The starting design was a 91-residue helical minibinder modelled against an RNA-binding protein from Psychroflexus.

Target sequence: MKYNDKKRSREEQSMKDLLGAFKKNLKLEKGLNKVEVEELWFKELGSGIKTYTEKVSFTNGKLIVKLSSSTLREELSYGKSKLVARLNEQLQEPLIEQIILR

Starting binder sequence: SAVDEFKDTMEEIIKLQPFSQVLRIGLKLLRLTGRLLFKLNGKSEEEFEKAYKKAKKSVEDKYKKAKKKNSEVIKELMVEAFKEMLEIARQ

Folding the sequences together gives this model.
């Protein structure tokens, strides 16, 4: 094997190893972020919110919350952007792009 | 190829991450892969830092001027920047 061919082969394998680890961490981070954001909804919004929350799901930057109270849904709709900022501050990362209330 | 692997990884970022994060994470990938390639080709850390700063600024400036702001544009700019860094690393 010529010197440059051997160098390119080691280069490509090192790239594959680094990228493999990067992709694995990207997938793990996605799963960990989902759990953290979904739990933060209950933790940050107070003791009553659990009673009215039927379902919470975080995926692709969207925090989707199904609420059993139309009054609560309307009240939270007014402050969506402030709520996004508040939750992201607690996360110390801008993970949430929007909140969808159903 | 190294370019194909980088491109595929940018596609994974786009698939797995919110749009608001794609530029930041893509630049992190560009830095990590660039540093590895410079090291493996015998380039100094100073040579890497100079090339990366220029590539990062180029990506950011071109994206700011882009008519469309979407993940495909980010991917195209990152792949272009990666190709340029790879060429420098292999000189």
């Amino acid at each position: 094997m010529k010197y440059n061919d051997k160098k390119r082969s080691r280069e490509e394998q090192s790239m594959k190893d680094l990228l493999g680890a990067f992709k694995k961490n990207l997938k793990l981070e996605k799963g960990l972020n989902k759990v953290e954001v979904e739990e933060l909804w209950f933790k940050e919004l107070g003791s009553g919110i659990k009673t009215y929350t039927e379902k919470v799901s975080f995926t692709n930057g969207k925090l989707i919350v199904k609420l059993s109270s139309s009054t609560l849904r309307e009240e939270l709709s007014y402050g969506k952007s402030k709520l996004v900022a508040r939750l992201n501050e607690q996360l110390q990362e801008p993970l949430i792009e929007q909140i969808i209330l159903r | 190829s190294a370019v194909d692997e980088f491109k595929d990884t940018m596609e994974e970022i786009i698939k797995l991450q919110p749009f608001s994060q794609v530029l930041r994470i893509g630049l992190k990938l560009l830095r990590l892969t660039g540093r590895l390639l410079f090291k493996l080709n015998g380039k100094s850390e100073e040579e890497f830092e100079k090339a990366y700063k220029k590539a990062k600024k180029s990506v950011e400036d071109k994206y700011k001027k882009a008519k469309k702001k979407n993940s495909e544009v980010i991917k195209e700019l990152m792949v272009e920047a990666f190709k340029e860094m790879l060429e420098i690393a292999r000189q």

Binder helices 1 and 2 lay along a helical stretch of the target. Binder T9, I13, I25, L29 and L32 surrounded target F22, while binder T33, L36, L37 and F82 covered target M15. At one end of this largely nonpolar strip, binder N41 and R90 met target R8 and E11. At the other, binder residues 18 to 21 reached the target's loops, including P94 and E97. All structures and binding changes described here were computational predictions, not measurements. Each trial was made on the baseline, meaning the best design up to that point.

With Q21M, in trial 1, predicted binding came out stronger than for the starting design. Binder Q21, near the beginning of helix 2, had hydrogen-bonded to the backbone of target P94, whereas methionine lay against target E93, P94 and L95. Nearby, binder Q17 gained a hydrogen bond to the backbone of target L26, and the binder S20 side chain lost one to target E97. Broader packing on the loop probably outweighed the lost polar contacts. Q21M was carried forward.

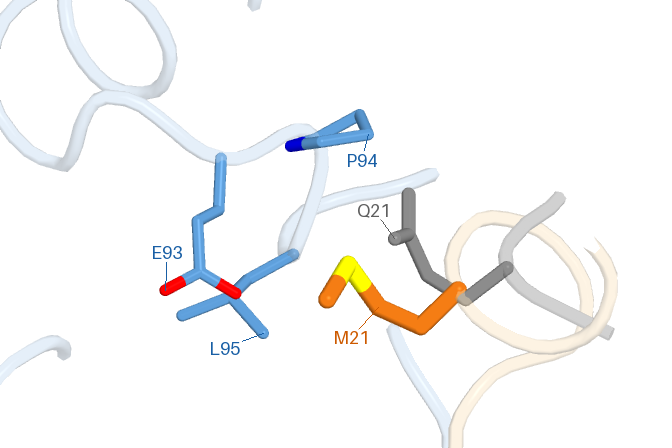
Q21M beside target E93, P94 and L95, with the old side chain gray, the new one orange and target residues blue. These views use one predicted model apiece and draw its polar contacts as dashes; the text counts only contacts that most of the models share.

In trial 2, the binder with S20K was predicted to underperform the baseline. Serine had fitted against target P94 and E97, hydrogen-bonding to the P94 backbone and, through its own backbone, to E97. Lysine only grazed these residues, and the bond from binder Q17 to target L26 disappeared. Although its charge complemented E97, lysine may have been too long for this close approach. S20 was retained.

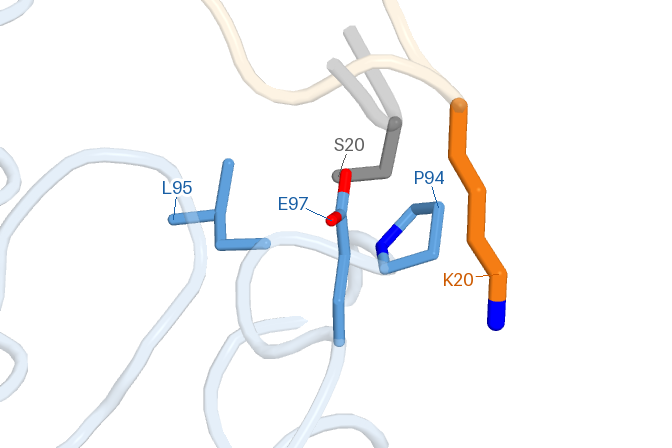
S20K with target P94, L95 and E97.

Computed scoring of R90Y in trial 3 placed it level with the baseline. This helix 4 arginine had formed a salt bridge with target E11 while sitting near the like charge of target R8. Tyrosine hydrogen-bonded to E11 and rested against R8, and binder F82 lost contact with target M15. Removing an attraction and a repulsion together may have left little net change. The substitution was not kept.

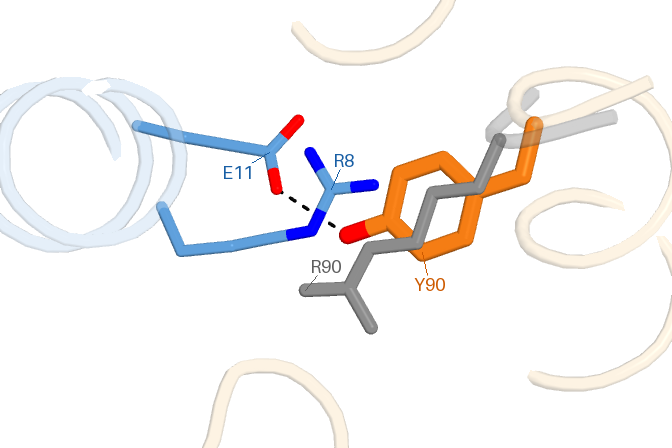
R90Y with target R8 and E11.

In the E5W and L29K variant of trial 4, the modelled association with the target was weaker than in the baseline. The binder adopted a different pose, in which position 5 of helix 1 had left target K16 for target T71 and L72. Position 29 of helix 2, formerly against target F22, made no lasting contact. A charge facing that aromatic ring could have disfavored the original arrangement, but the tryptophan may also have contributed. Both were discarded.

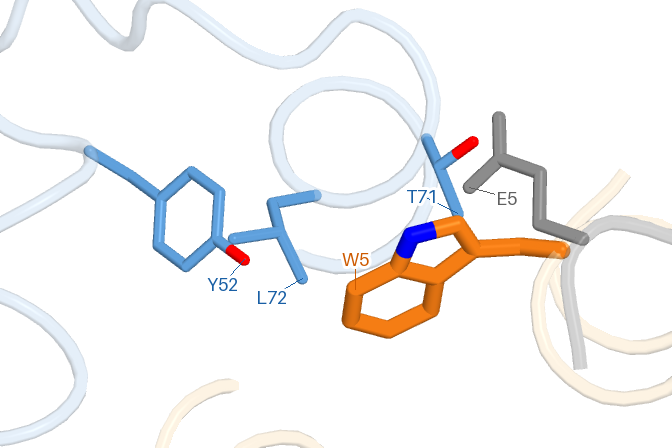
E5W with target Y52, T71 and L72, the old binder superimposed on the new pose.

With E5F, in trial 5, predicted binding was about equal to that of the baseline. Glutamate had touched target K16, and phenylalanine extended this contact to target E12 and M15. The added packing brought no evident benefit, suggesting that this edge of the interface contributed little. E5 stayed.

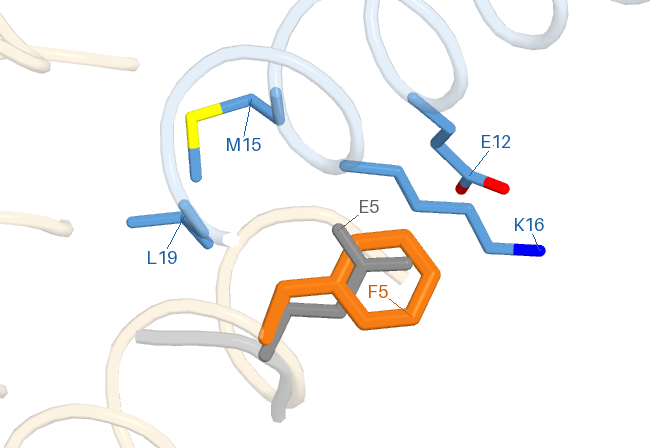
E5F among target E12, M15, K16 and L19.

The binder with T33W, in trial 6, was predicted to fall far short of the baseline. Threonine, on helix 2, had nestled against target M15 and L18. The tryptophan variant could not be placed reliably on the target, so its contacts were uncertain. A plausible reading was that the indole ring needed more room than the closely apposed helices allowed. T33 was retained.

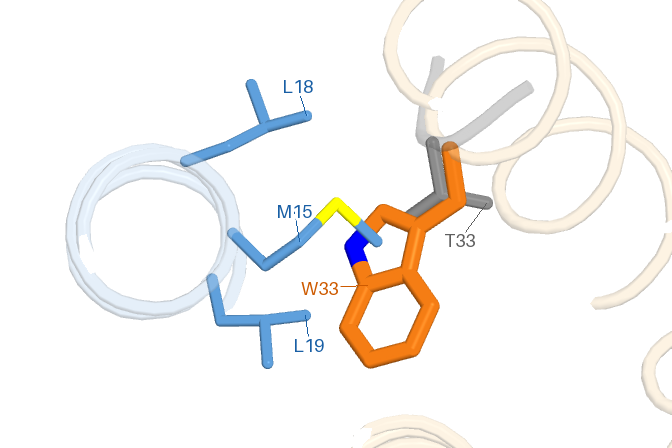
T33W with target M15, L18 and L19.

In trial 7, scoring of M21K with L29D put predicted binding below the baseline. Lysine exchanged methionine's loop packing for salt bridges with target E29 and E93, while aspartate remained against target F22. Binder P18 lost target G61, and binder S20 lost its contacts with target E97. At the binder's N terminus, S1 gained a backbone hydrogen bond to target E12, and E5 approached that like charge and target M15. A carboxylate beside F22 and a loosened hold on the loops were both possible causes. Neither substitution was adopted.

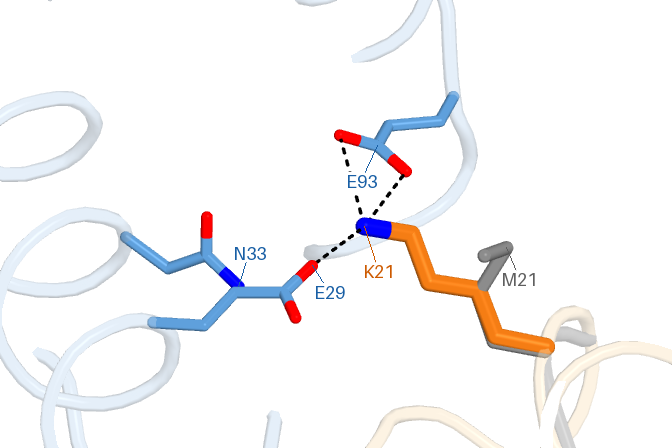
M21K with target E29, N33 and E93, the old binder superimposed on the new pose.

In the R24V variant of trial 8, binding was expected to be about as strong as in the baseline. Both side chains reached from helix 2 to target P94, so arginine's charge appeared dispensable. Elsewhere, binder K28 gained a salt bridge with target E93 and binder P18 met target N60, while binder E12 and L16 lost target K23 and K30, respectively. These shifts may have offset one another, and the baseline stood.

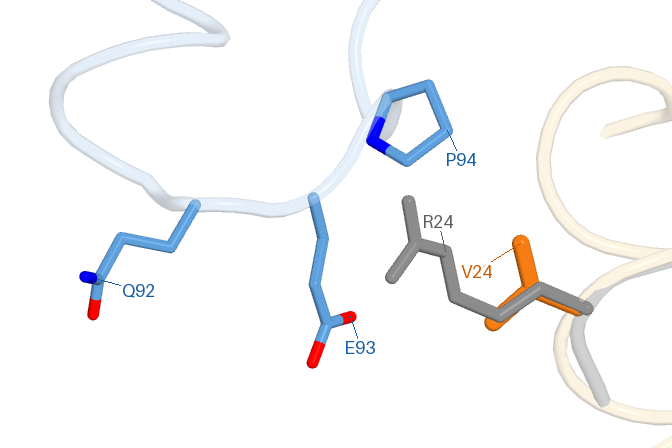
R24V beside target Q92, E93 and P94.

With E5L and Q17E, in trial 9, computed binding came out close to the baseline. Leucine touched target E12, M15 and K16, as phenylalanine had. Glutamate, in the loop after helix 1, lay against target L26 and K30 but lacked glutamine's hydrogen bond to the L26 backbone. Binder E12 gained a salt bridge with target K23, and the binder L16 backbone bonded to target K30, but helix 1 lost some packing against target F22 and L26. Gains and losses apparently balanced, and the pair was not kept.

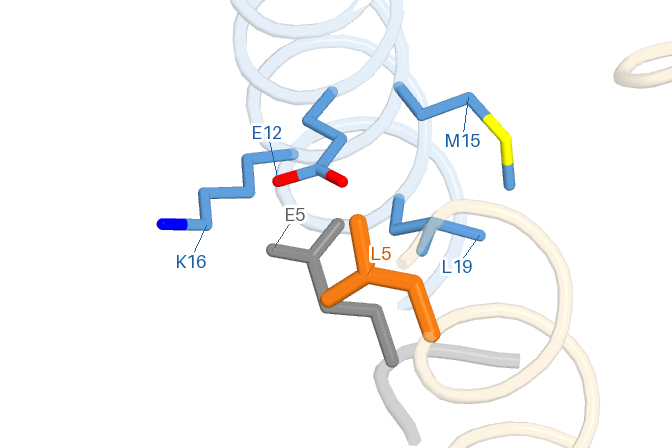
E5L among target E12, M15, K16 and L19.

In trial 10, the binder with S20N and D61E was predicted to outbind the baseline. Asparagine, short and polar like serine, preserved the hydrogen bonds and packing with target P94 and E97. Position 61, on helix 3, had no persistent target contact before or after. The contacts therefore did not explain the gain, and neither substitution could be credited alone. Both joined Q21M in the baseline.

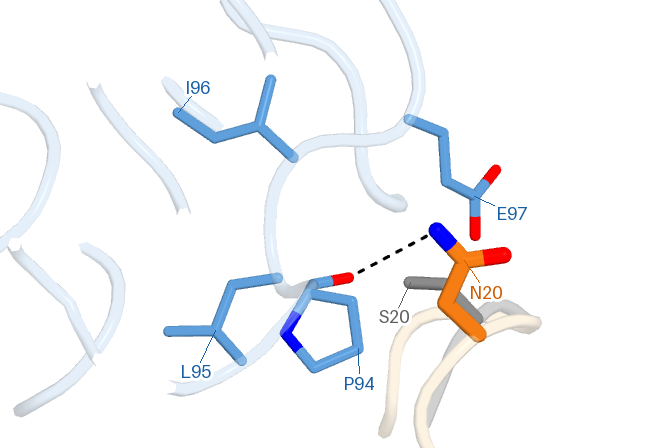
S20N beside target P94, L95, I96 and E97.

Scoring of T33W with L40A, in trial 11, placed predicted binding far below the baseline. Tryptophan touched target L19 instead of M15 and L18, while alanine, farther along helix 2, kept leucine's contact with target E11. Helix 1 lost contacts with target K16, K23 and K30, and binder E5 moved onto target L19. Because T33W alone had also been very damaging, bulk at position 33 was the likely cause, and shortening L40 did not compensate. Both were dropped.

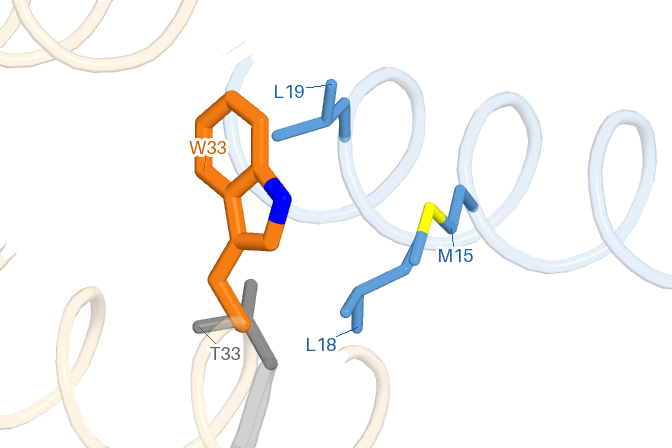
T33W in the double variant, with target M15, L18 and L19.

In the I25W variant of trial 12, the modelled interaction was stronger than in the baseline. Isoleucine, on helix 2, had contacted only target F22. Tryptophan kept that contact and extended to target L26 and E29. Its broad ring probably covered surface that isoleucine could not reach, in contrast to position 33, where the same residue seemed not to fit. I25W entered the baseline.

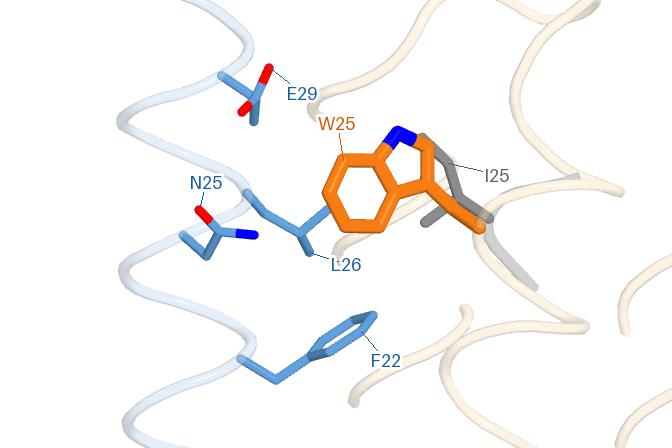
I25W with target F22, N25, L26 and E29.

With K75E, in trial 13, predicted binding was essentially unchanged from the baseline. Neither side chain at this helix 4 position engaged the target steadily, which probably explained why even a charge reversal was tolerated. K75 was retained.

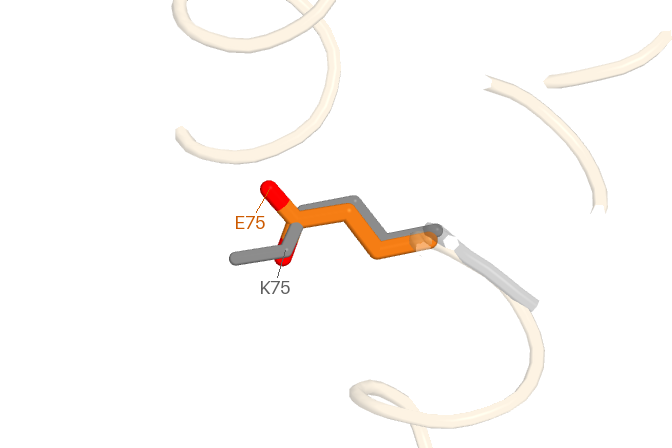
K75E, with no target residue near enough to be drawn.

The binder with F6M, in trial 14, was predicted to match the baseline. Phenylalanine, on helix 1, had only brushed target M15 and L19, and methionine made no stable contact. Binder T33 also lost its contact with target L18. The ring seemed to add little directly to the interface, and the substitution was not carried forward.

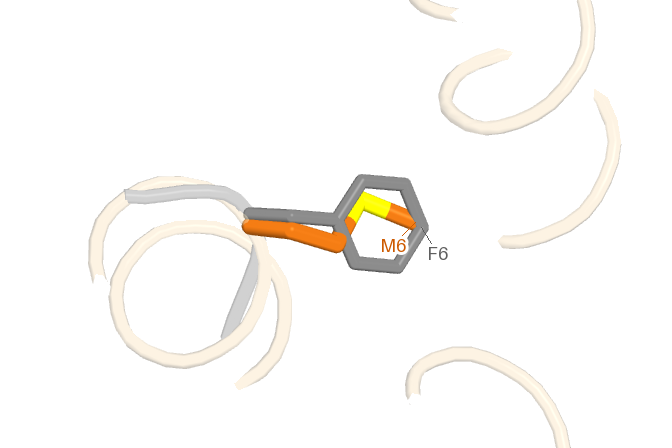
F6M, with no target residue within drawing range.

Computed scoring of L32M, in trial 15, placed it alongside the baseline. Both residues lay against target L18 and F22 from helix 2, suggesting that this site accepted nonpolar side chains of similar size whether or not they were branched. L32 stayed.

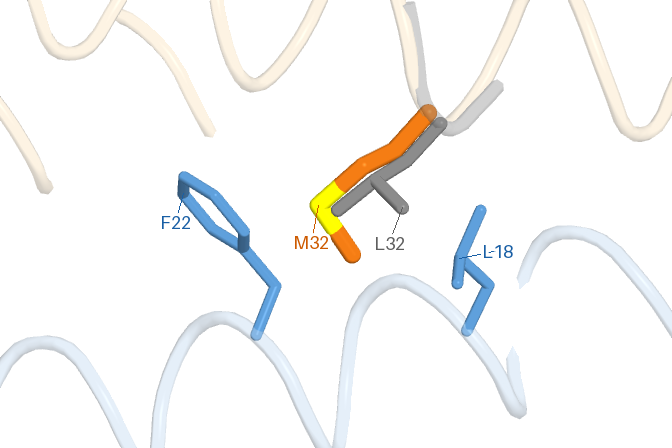
L32M with target L18 and F22.

In the F19E and N20L variant of trial 16, predicted binding was far weaker than in the baseline. Binder position 19 kept its backbone hydrogen bond to target E97 but now brought a negative charge close to that carboxylate. Leucine still touched target P94, yet both hydrogen bonds of position 20 were gone, as was that from binder Q17 to target L26. Repulsion and the loss of a polar side chain could each have contributed. Both substitutions were rejected.

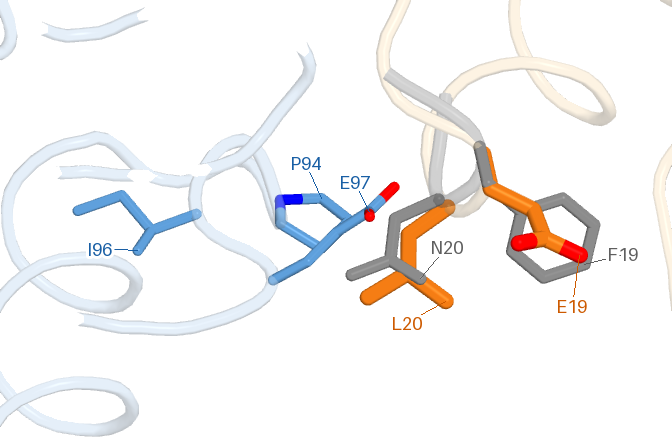
N20L and F19E beside target P94, I96 and E97.

With L16E, in trial 17, modelled binding came out about equal to the baseline. Leucine, at the end of helix 1, had rested on target L26 and K30. Glutamate contacted target L26 and K27 and formed a salt bridge with K30. Binder E12 meanwhile left target K23 to touch L26 and pair with K27. This lysine-rich margin appeared to accept an acid as readily as a nonpolar residue. L16 was retained.

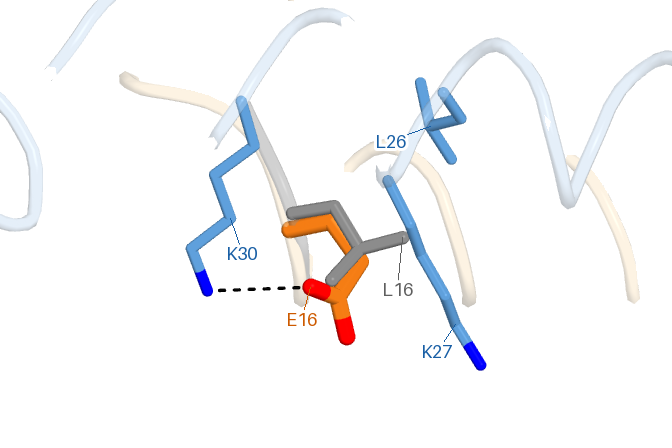
L16E with target L26, K27 and K30.

In trial 18, the binder with L29K was predicted to underperform the baseline by a wide margin. Leucine had sat against target F22, whereas the lysine variant yielded no trustworthy arrangement of the complex. Here the substitution was tested alone, and together with trials 4 and 7 it suggested that burying a charge beside F22 was costly. L29 was kept.

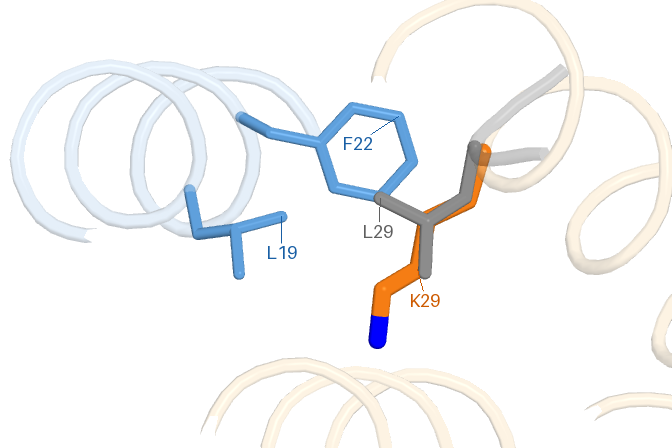
L29K with target L19 and F22.

Scoring of S1T with N20E, in trial 19, put predicted binding far below the baseline. The binder's first residue skimmed target E12 in either form. Glutamate at position 20 kept contact with target P94 but lost asparagine's hydrogen bonds. Binder Q17 lost its bond to target L26 and binder R24 left target P94, although binder P18 gained target E97. A longer, acidic side chain near E97 was a plausible cause, though it was not tested alone. Neither substitution was adopted.

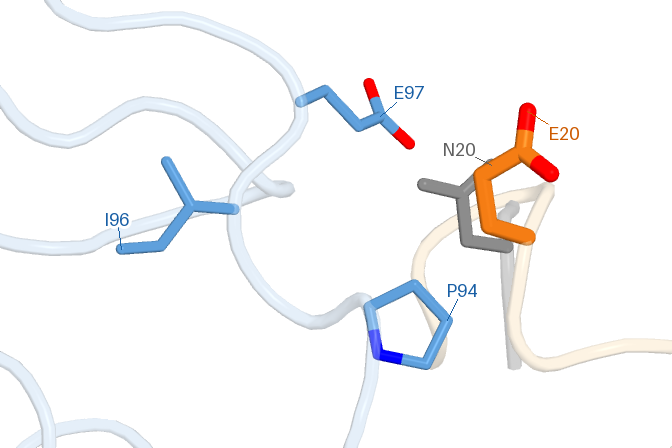
N20E beside target P94, I96 and E97.

The best design overall was that of trial 12, carrying S20N, Q21M, I25W and D61E. It was predicted to bind far better than the starting design, and its interface was modelled with confidence.

Final binder sequence: SAVDEFKDTMEEIIKLQPFNMVLRWGLKLLRLTGRLLFKLNGKSEEEFEKAYKKAKKSVEEKYKKAKKKNSEVIKELMVEAFKEMLEIARQ

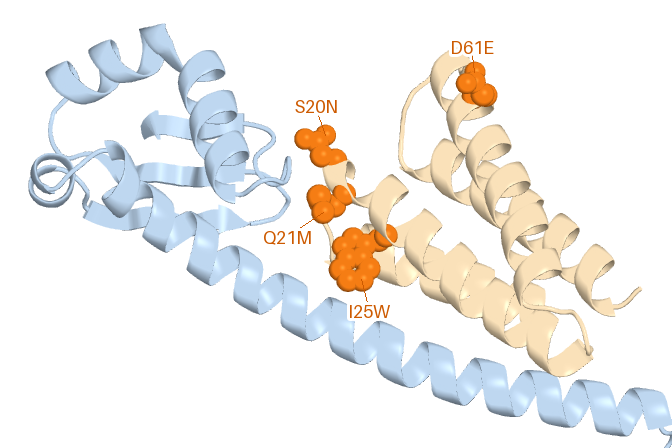
The whole final complex, with the target pale blue, the binder pale orange and side chains that differ from the start as orange spheres.

Taken together, the predictions favored a largely nonpolar binder face over target M15, L18, L19, F22 and L26, supplied by T9 and I13 on helix 1 and W25, L29, L32, T33, L36 and L37 on helix 2. The preferred size depended on position: a large aromatic ring at 25, leucine at 29, leucine or methionine at 32, and the compact threonine at 33. At the target loop from E93 to E97, they favored methionine at binder position 21 and a short, neutral hydrogen-bonding residue at 20, with the backbone of positions 19 and 20 bonded to target E97. Binder N41 and R90 provided polar contacts with target E11 at the opposite end.

Binder positions 5, 6, 16, 17, 24, 75 and 90 tolerated changes without a predicted gain. The features to avoid were charge at position 29, bulk at 33, and long, charged or nonpolar side chains at 20. An acid at 19 and lysine at 21 were also suspect, although these, like aspartate at 29 and leucine or glutamate at 20, were examined only in combination.